Client: Which surface of the target does this minibinder cover? The target is a tetratricopeptide repeat protein from Oxalobacteraceae, possibly just one domain of it.

Target sequence: MTTSFYRVGSAAMMAAAFMLSACDTIDTAKTPATASQKPSVPTPAAVAAAPQPPAPPAALSDGIALYNKGSYSAAIKRLTNGQDIWSADTALQTEALKYMAFSYCVTSRRKLCKQQFEKALKLDPGFDLAPGEQGHPLWGPVFTQAKRSVAASAKK

Starting binder: RRRRRRRRRRRRRRIRAFIDQVSRDELEKFMKKVRALKSSGSPNFRKEAEKEFRKFMKRLRRRMRREGMDFDDEEENEIFHWFWQQFLKVIQ

A model of the two together, with the target as the first chain:
């Protein structure tokens, strides 16, 4: 069944048209076109709207939503088969690998969990979990082990 | 097929019932400890709070045994992950 929203007081949603938008001529603003900063919003200058963030690959968004619903095997499947992810930037690929690892660890597939973290670390040696993710009792120790394994391999 | 759907629904109900029980009594005791650690200003607050979470998980495992809850590893992990998410709301 549908869950009720506990925090319903979003009267702000009714005026969603105006936004939450931020600021102006940052270099990033040139990133695109995709950034329809237009908010030709009544005022690009007064309305502090941040530009819309670029849309992530659909498979990544879908996989994260499945993970957030607790549909872990479905999340893994969607992310694995998302060719739009694996042809994208390293940051998007490591994000997908992270959610696959989370899903593997929650479903007691610890070895596969570790493997995804290792792949992420090999793609981006600076990859790290967010602070709220690091101490997780299921995947936190696994990530530590993955870091050790990758560091040991790099010695040679 | 009908049997698989009934088992999944019963499984989810059992998980939810256990979570609701714990939320009525043991969760608040645990959260009081975490809030006290936060108020103490310890420079190691996050590590100390995470240690308290691991103790909380141990108490939940013992409770599952005492009450005859026959959860498998995946069910336990889902329960622990749910409580981790509540814990994050407090330590932020």
């Amino acid at each position: 069944m549908t869950t009720s929203f506990y925090r319903v007081g979003s009267a702000a949603m009714m005026a969603a048209a105006f936004m939450l938008s931020a600021c102006d001529t940052i270099d990033t603003a040139k990133t695109p076109a995709t950034a329809s900063q237009k908010p030709s919003v009544p005022t690009p200058a007064a309305v502090a709207a941040a530009p819309q963030p670029p849309a992530p690959p659909a498979a990544l968004s879908d996989g994260i939503a499945l993970y957030n619903k607790g549909s872990y095997s479905a999340a893994i499947k969607r992310l694995t088969n998302g060719q739009d992810i694996w042809s994208a930037d390293t940051a998007l690929q490591t994000e997908a690998l992270k959610y696959m690892a989370f899903s593997y660890c929650v479903t007691s597939r610890r070895k596969l969990c570790k493997q995804q973290f290792e792949k992420a670390l090999k793609l981006d040696p600076g990859f790290d979990l967010a602070p709220g993710e690091q101490g997780h009792p299921l995947w936190g120790p696994v990530f530590t082990q993955a870091k050790r394994s990758v560091a040991a391999s790099a010695k040679k | 097929r009908r049997r698989r759907r009934r088992r999944r629904r019963r499984r989810r109900r059992r998980i939810r019932a256990f979570i609701d029980q714990v939320s009525r009594d043991e969760l608040e005791k645990f959260m009081k400890k975490v809030r006290a650690l936060k108020s103490s200003g310890s420079p190691n607050f996050r590590k100390e709070a995470e240690k308290e979470f691991r103790k909380f998980m141990k108490r939940l495992r013992r409770r599952m045994r005492r009450e005859g809850m026959d959860f498998d590893d995946e069910e336990e992990n889902e329960i622990f992950h749910w409580f981790w998410q509540q814990f994050l709301k407090v330590i932020q």

Consultant: It covers a patch of helices and loops comprising target Y67, the stretch around V106 and the stretch from G132 to W139, using its own second and third helices. All structures and outcomes here are computed, not measured. Each candidate is compared with the template, meaning the best design so far.

Client: Take R5D+L88W. Binder R5, in helix 1, has no lasting target contact, while L88, in helix 3, rests against target G132. Is the interaction likely to be reinforced?

Consultant: Yes, likely reinforced, and the new template carries both mutations. The binder shifts, and W88 covers target P131 as well as G132, while D5 makes no steady contact. A broad ring plausibly suits that proline and glycine surface, but neither mutation is tested alone.

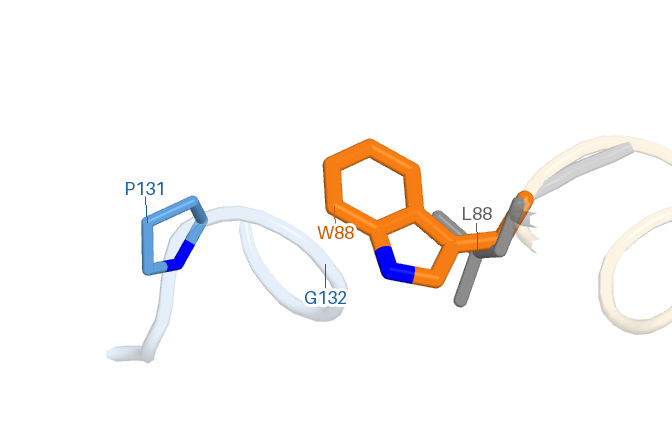
L88W beside target P131 and G132, with the old side chain gray, the new one orange and target residues blue. Each close-up shows one of several predicted models, with close polar atoms joined by dashes; some don't hold up in repeat predictions, and the text doesn't count them.

Client: Binder D73, in helix 3, grazes target S108. True or false: D73K binds less tightly than the template.

Consultant: True, it is predicted to bind less tightly. K73 also just grazes S108, so the contacts don't explain the loss, though the charge reversal may matter.

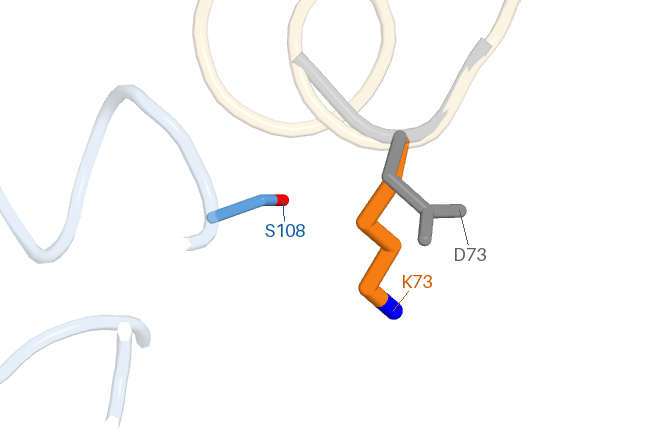
D73K near target S108.

Client: In helix 3, binder E74 lies against target T107. Binder H81 hydrogen-bonds to target Y67 and H136 and nestles against H136 and W139. Is E74L+H81Y likely to be harmful?

Consultant: Yes, likely very harmful. No reliable binding arrangement emerges, so there are no new contacts to read. Tyrosine may be too large for the histidine's place, but either mutation could be responsible.

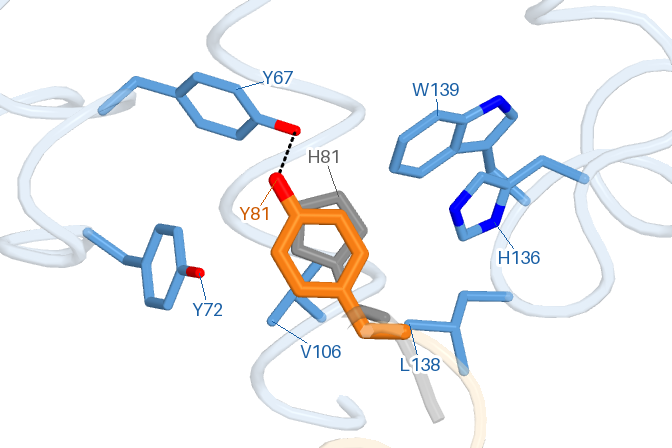
H81Y among target Y67, H136 and W139.

Client: E74T+H81Y replaces the same residues, the ones facing target T107 and Y67, H136 and W139. Should I worry about binding?

Consultant: Yes, it is predicted to worsen sharply, again without a dependable placement. Suspicion falls on the shared H81Y, although this pair cannot clear E74T.

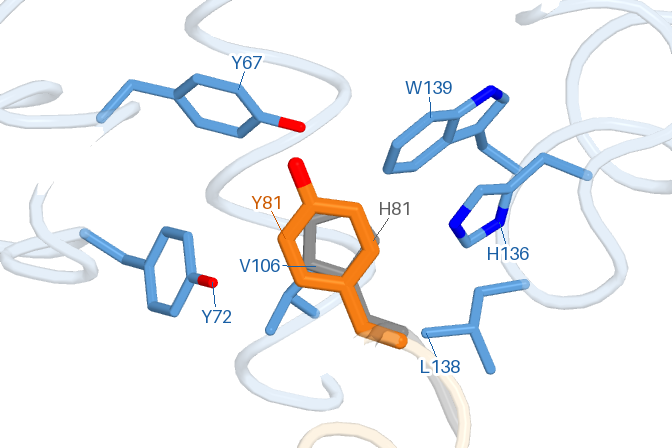
H81Y laid onto the template's pose, near target Y67, H136 and W139.

Client: Binder F80, in helix 3, has no consistent target contact. Would F80E strengthen the interaction?

Consultant: No, it is likely left much as it is, and the template keeps F80. The binder moves, and E80 reaches target P137 while binder M57 loses touch with it. The gain and loss may cancel.

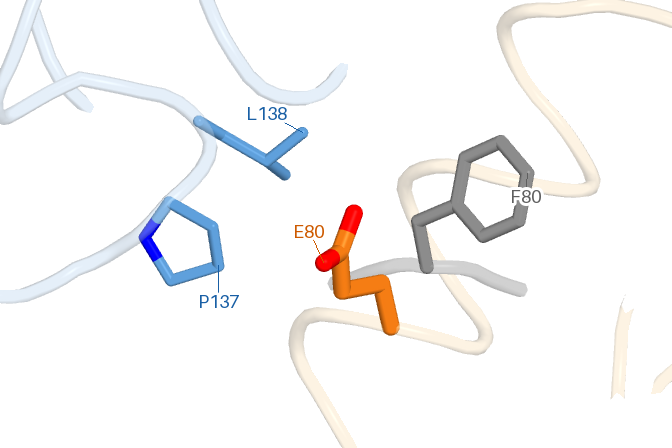
F80E near target P137 and L138.

Client: Binder W84, in helix 3, lies across target G135, H136 and P137 and hydrogen-bonds to the G132 backbone. True or false: W84Y weakens binding.

Consultant: False; predicted binding is roughly equal, so W84 stays. Tyrosine covers the same loop residues without the bond to G132. That suggests a large aromatic face matters more here than that bond.

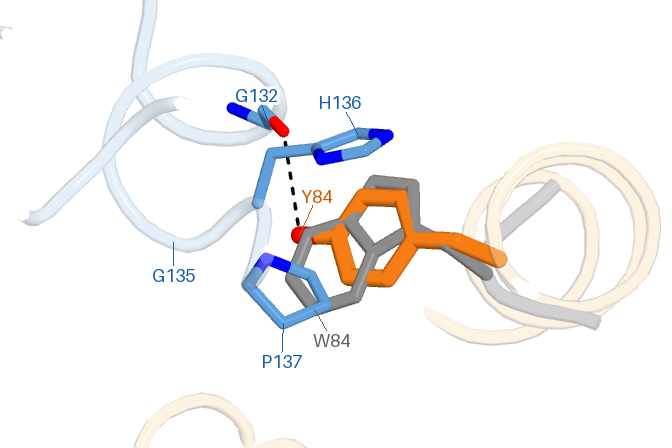
W84Y with target G132, G135, H136 and P137.

Client: Binder N77, also in helix 3, hydrogen-bonds to target S108 and the backbone of C105 and V106, and touches V106 and L138. Is N77L likely to hurt?

Consultant: Yes, likely a great deal, and the complex cannot be modelled with confidence. Leucine is similar in size but lacks the amide, so it probably leaves those polar target groups without a partner.

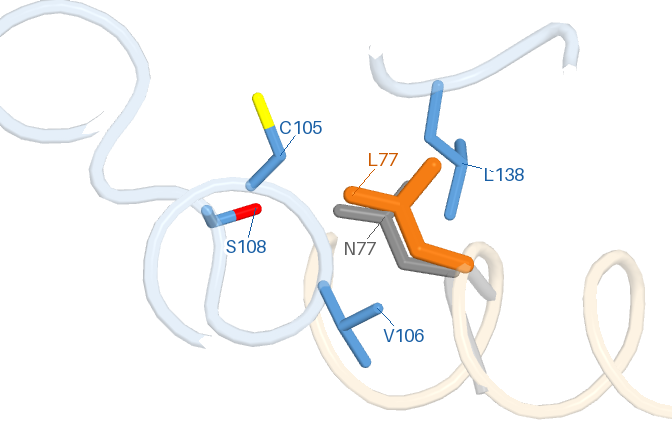
N77L laid onto the template's pose, by target C105, V106, S108 and L138.

Client: Binder E50, in helix 2, brushes target G135, and W84 covers the G135 to P137 loop. Could E50R+W84Q wreck binding?

Consultant: Yes, it is predicted to become far weaker, with no trustworthy docking. Losing the aromatic face at 84 is a plausible cause, but the charge reversal at 50 could contribute.

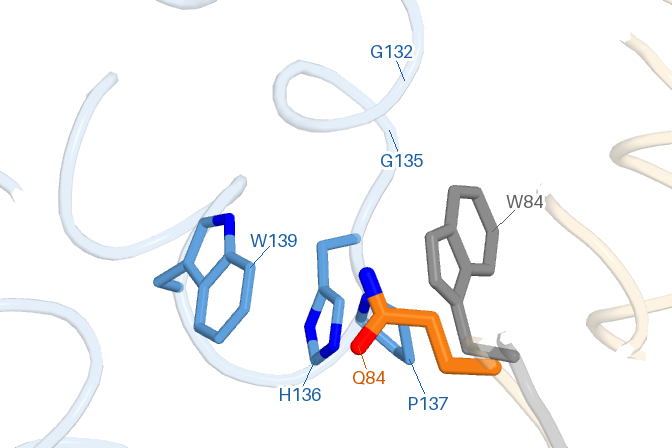
W84Q laid onto the template's pose, by target G132 and G135 to P137.

Client: What about H81F alone, replacing the histidine bonded to target Y67 and H136? Is the interaction reinforced?

Consultant: No, likely severely undermined, and the binder's placement becomes uncertain. Phenylalanine keeps a ring but has no nitrogens to form hydrogen bonds, so aromatic character alone seems insufficient.

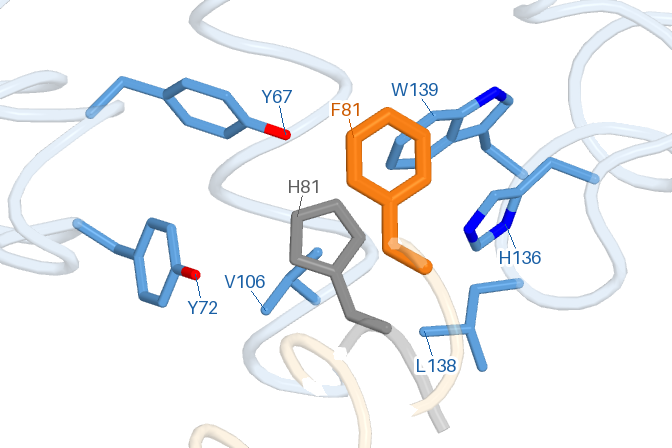
H81F among target Y67, H136 and W139.

Client: In helix 2, binder E50 skims target G135 and F53 presses on P137. True or false: E50Q+F53Y binds less tightly.

Consultant: True, much less tightly in the prediction. Q50 meets target G132 and Y53 stays on P137, but the binder shifts. Its W84 gains target W139 yet loses the G132 bond, its N77 loses the C105 bond, and its H81 no longer nestles against H136. These small chemical changes seem to unsettle helix 3, though I cannot separate their effects.

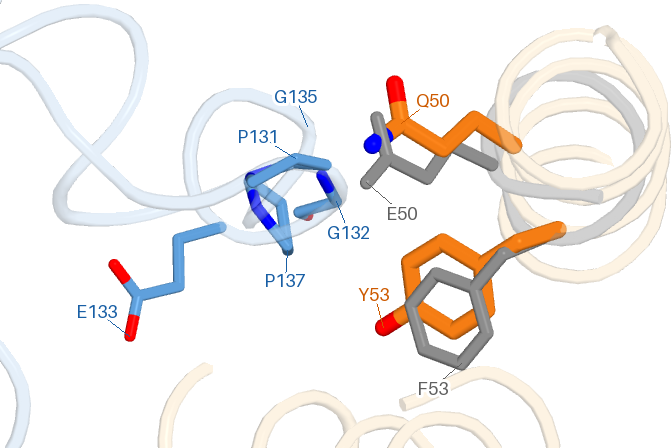
E50Q+F53Y near target G132, G135 and P137.

Client: Is H81M likely to be harmful, given the histidine's bonds to target Y67 and H136?

Consultant: Yes, likely very harmful. In a shifted pose, M81 touches target Y6, V106, L138 and W139, but the histidine's hydrogen bonds are gone, as is binder N77's bond to C105. Hydrophobic contact apparently cannot replace those polar links.

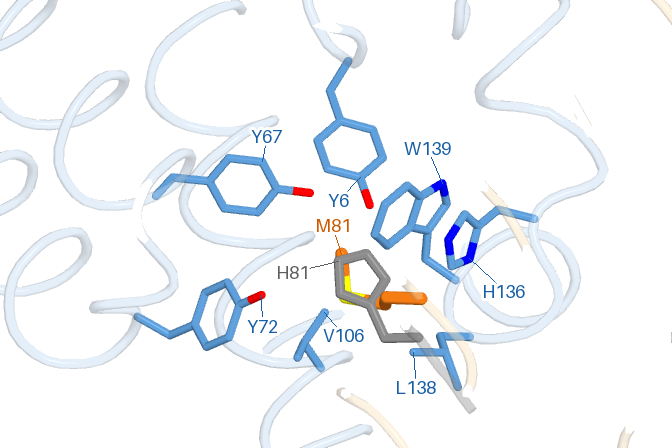
M81 from H81M with target Y6, V106, L138 and W139.

Client: Binder M57, in helix 2, leans on target P137. Should M57V worry me?

Consultant: Yes, binding is predicted to worsen. The pose changes and V57 has no steady hold on the target. Valine is hydrophobic but probably too short to reach the proline.

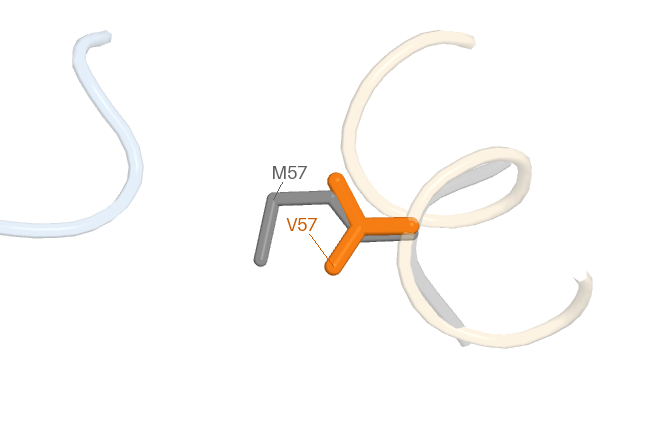
M57V, with no target residue close enough to be drawn.

Client: M57K+H81N changes both that P137 contact and the partner of target Y67 and H136. Is the interaction likely to be strengthened?

Consultant: No, likely badly undermined, with no credible arrangement. Lysine brings charge to a nonpolar contact, and asparagine, though able to hydrogen-bond, lacks histidine's reach and ring. Either could account for it.

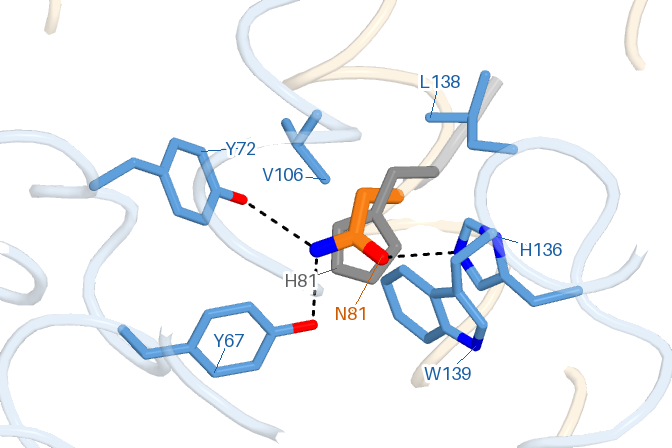
H81N among target Y67, H136 and W139.

Client: True or false: M57S, replacing only the methionine on target P137, loosens binding.

Consultant: True, and the predicted loss is large. S57 makes no lasting contact. The binder shifts, its R46 settling on target P131 and its N77 losing the C105 bond. Serine, smaller and more polar than valine, fares worse, which suggests that length and hydrophobicity both help.

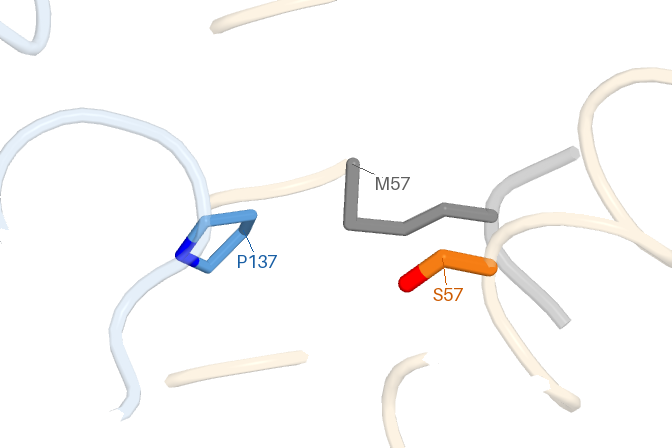
M57S near target P137.

Client: Binder R46, in helix 2, just reaches target P131, and E74 sits against T107. Is R46K+E74L likely to do damage?

Consultant: Yes, it is likely harmful. K46 rests on P131 and L74 on T107. In the shifted pose, binder H81 bonds to target Y72, W84 meets W139 and W88 meets E133. However, binder N77 loses its bonds to the C105 and V106 backbone and its packing with V106. That loss may outweigh the gains, though neither mutation is isolated.

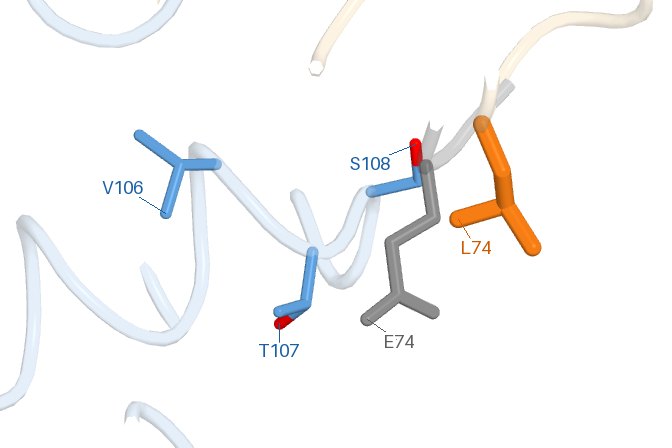
E74L beside target V106, T107 and S108.

Client: E74H+W84H puts histidines in place of the glutamate on target T107 and the tryptophan over G135 to P137. Should I be concerned?

Consultant: Yes, predicted binding falls steeply, and no convincing pose remains. Histidine's smaller, more polar ring may cover the loop poorly compared with tryptophan or tyrosine, but E74H could share the blame.

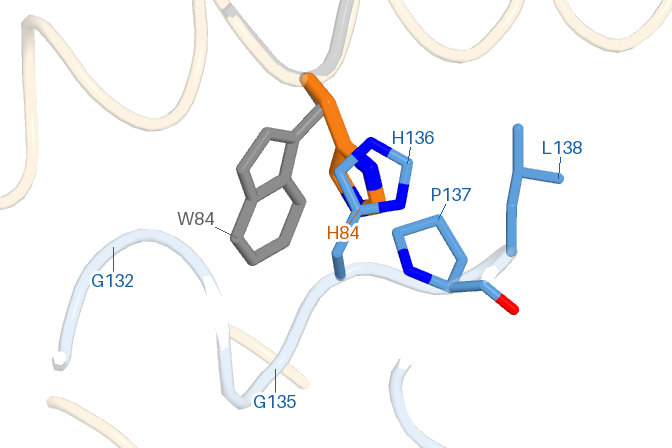
W84H laid onto the template's pose, by target G132 and G135 to P137.

Client: And E74T alone, replacing the glutamate against target T107? Is the interaction likely to be reinforced?

Consultant: Yes, likely reinforced, and it joins the template. With a shift in pose, T74 keeps the T107 contact and hydrogen-bonds to that residue's backbone. It also bonds to target S108 through both its side chain and its backbone. A short hydroxyl side chain seems well matched to this polar edge. This also points to H81Y as the problem in E74T+H81Y.

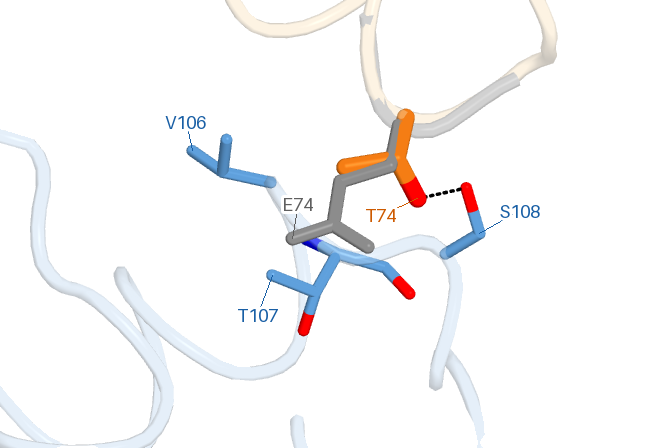
E74T beside target V106, T107 and S108.

Client: Which design comes out best overall?

Consultant: The one carrying R5D+E74T+L88W. It is predicted to bind better than the start, with a confidently modelled interface in which binder E78 also touches target Y72.

Final binder: RRRRDRRRRRRRRRIRAFIDQVSRDELEKFMKKVRALKSSGSPNFRKEAEKEFRKFMKRLRRRMRREGMDFDDTEENEIFHWFWQQFWKVIQ

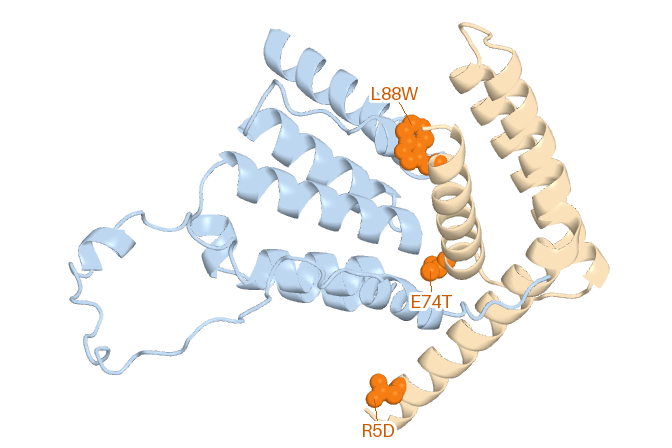
The final complex, with the target pale blue, the binder pale orange and side chains that differ from the start as orange spheres.

Client: So what does this target want from a binder?

Consultant: The predictions favor precise polar contacts along helix 3: threonine at binder position 74 for target T107 and S108, asparagine at 77 for S108 and the C105 and V106 backbone, and histidine at 81 for Y67 and H136.

Beside these, they favor broad cover of target P131 to P137. That means tryptophan or tyrosine at binder position 84, a long hydrophobic methionine at 57, and probably phenylalanine at 53 and tryptophan at 88, although those positions change only in paired mutations.

They argue against replacing binder H81, putting leucine at 77, shortening M57 or placing lysine at 73, and more tentatively against smaller polar residues at 84. Added contacts elsewhere do not appear to compensate when the hydrogen bonds of N77 or H81 are lost.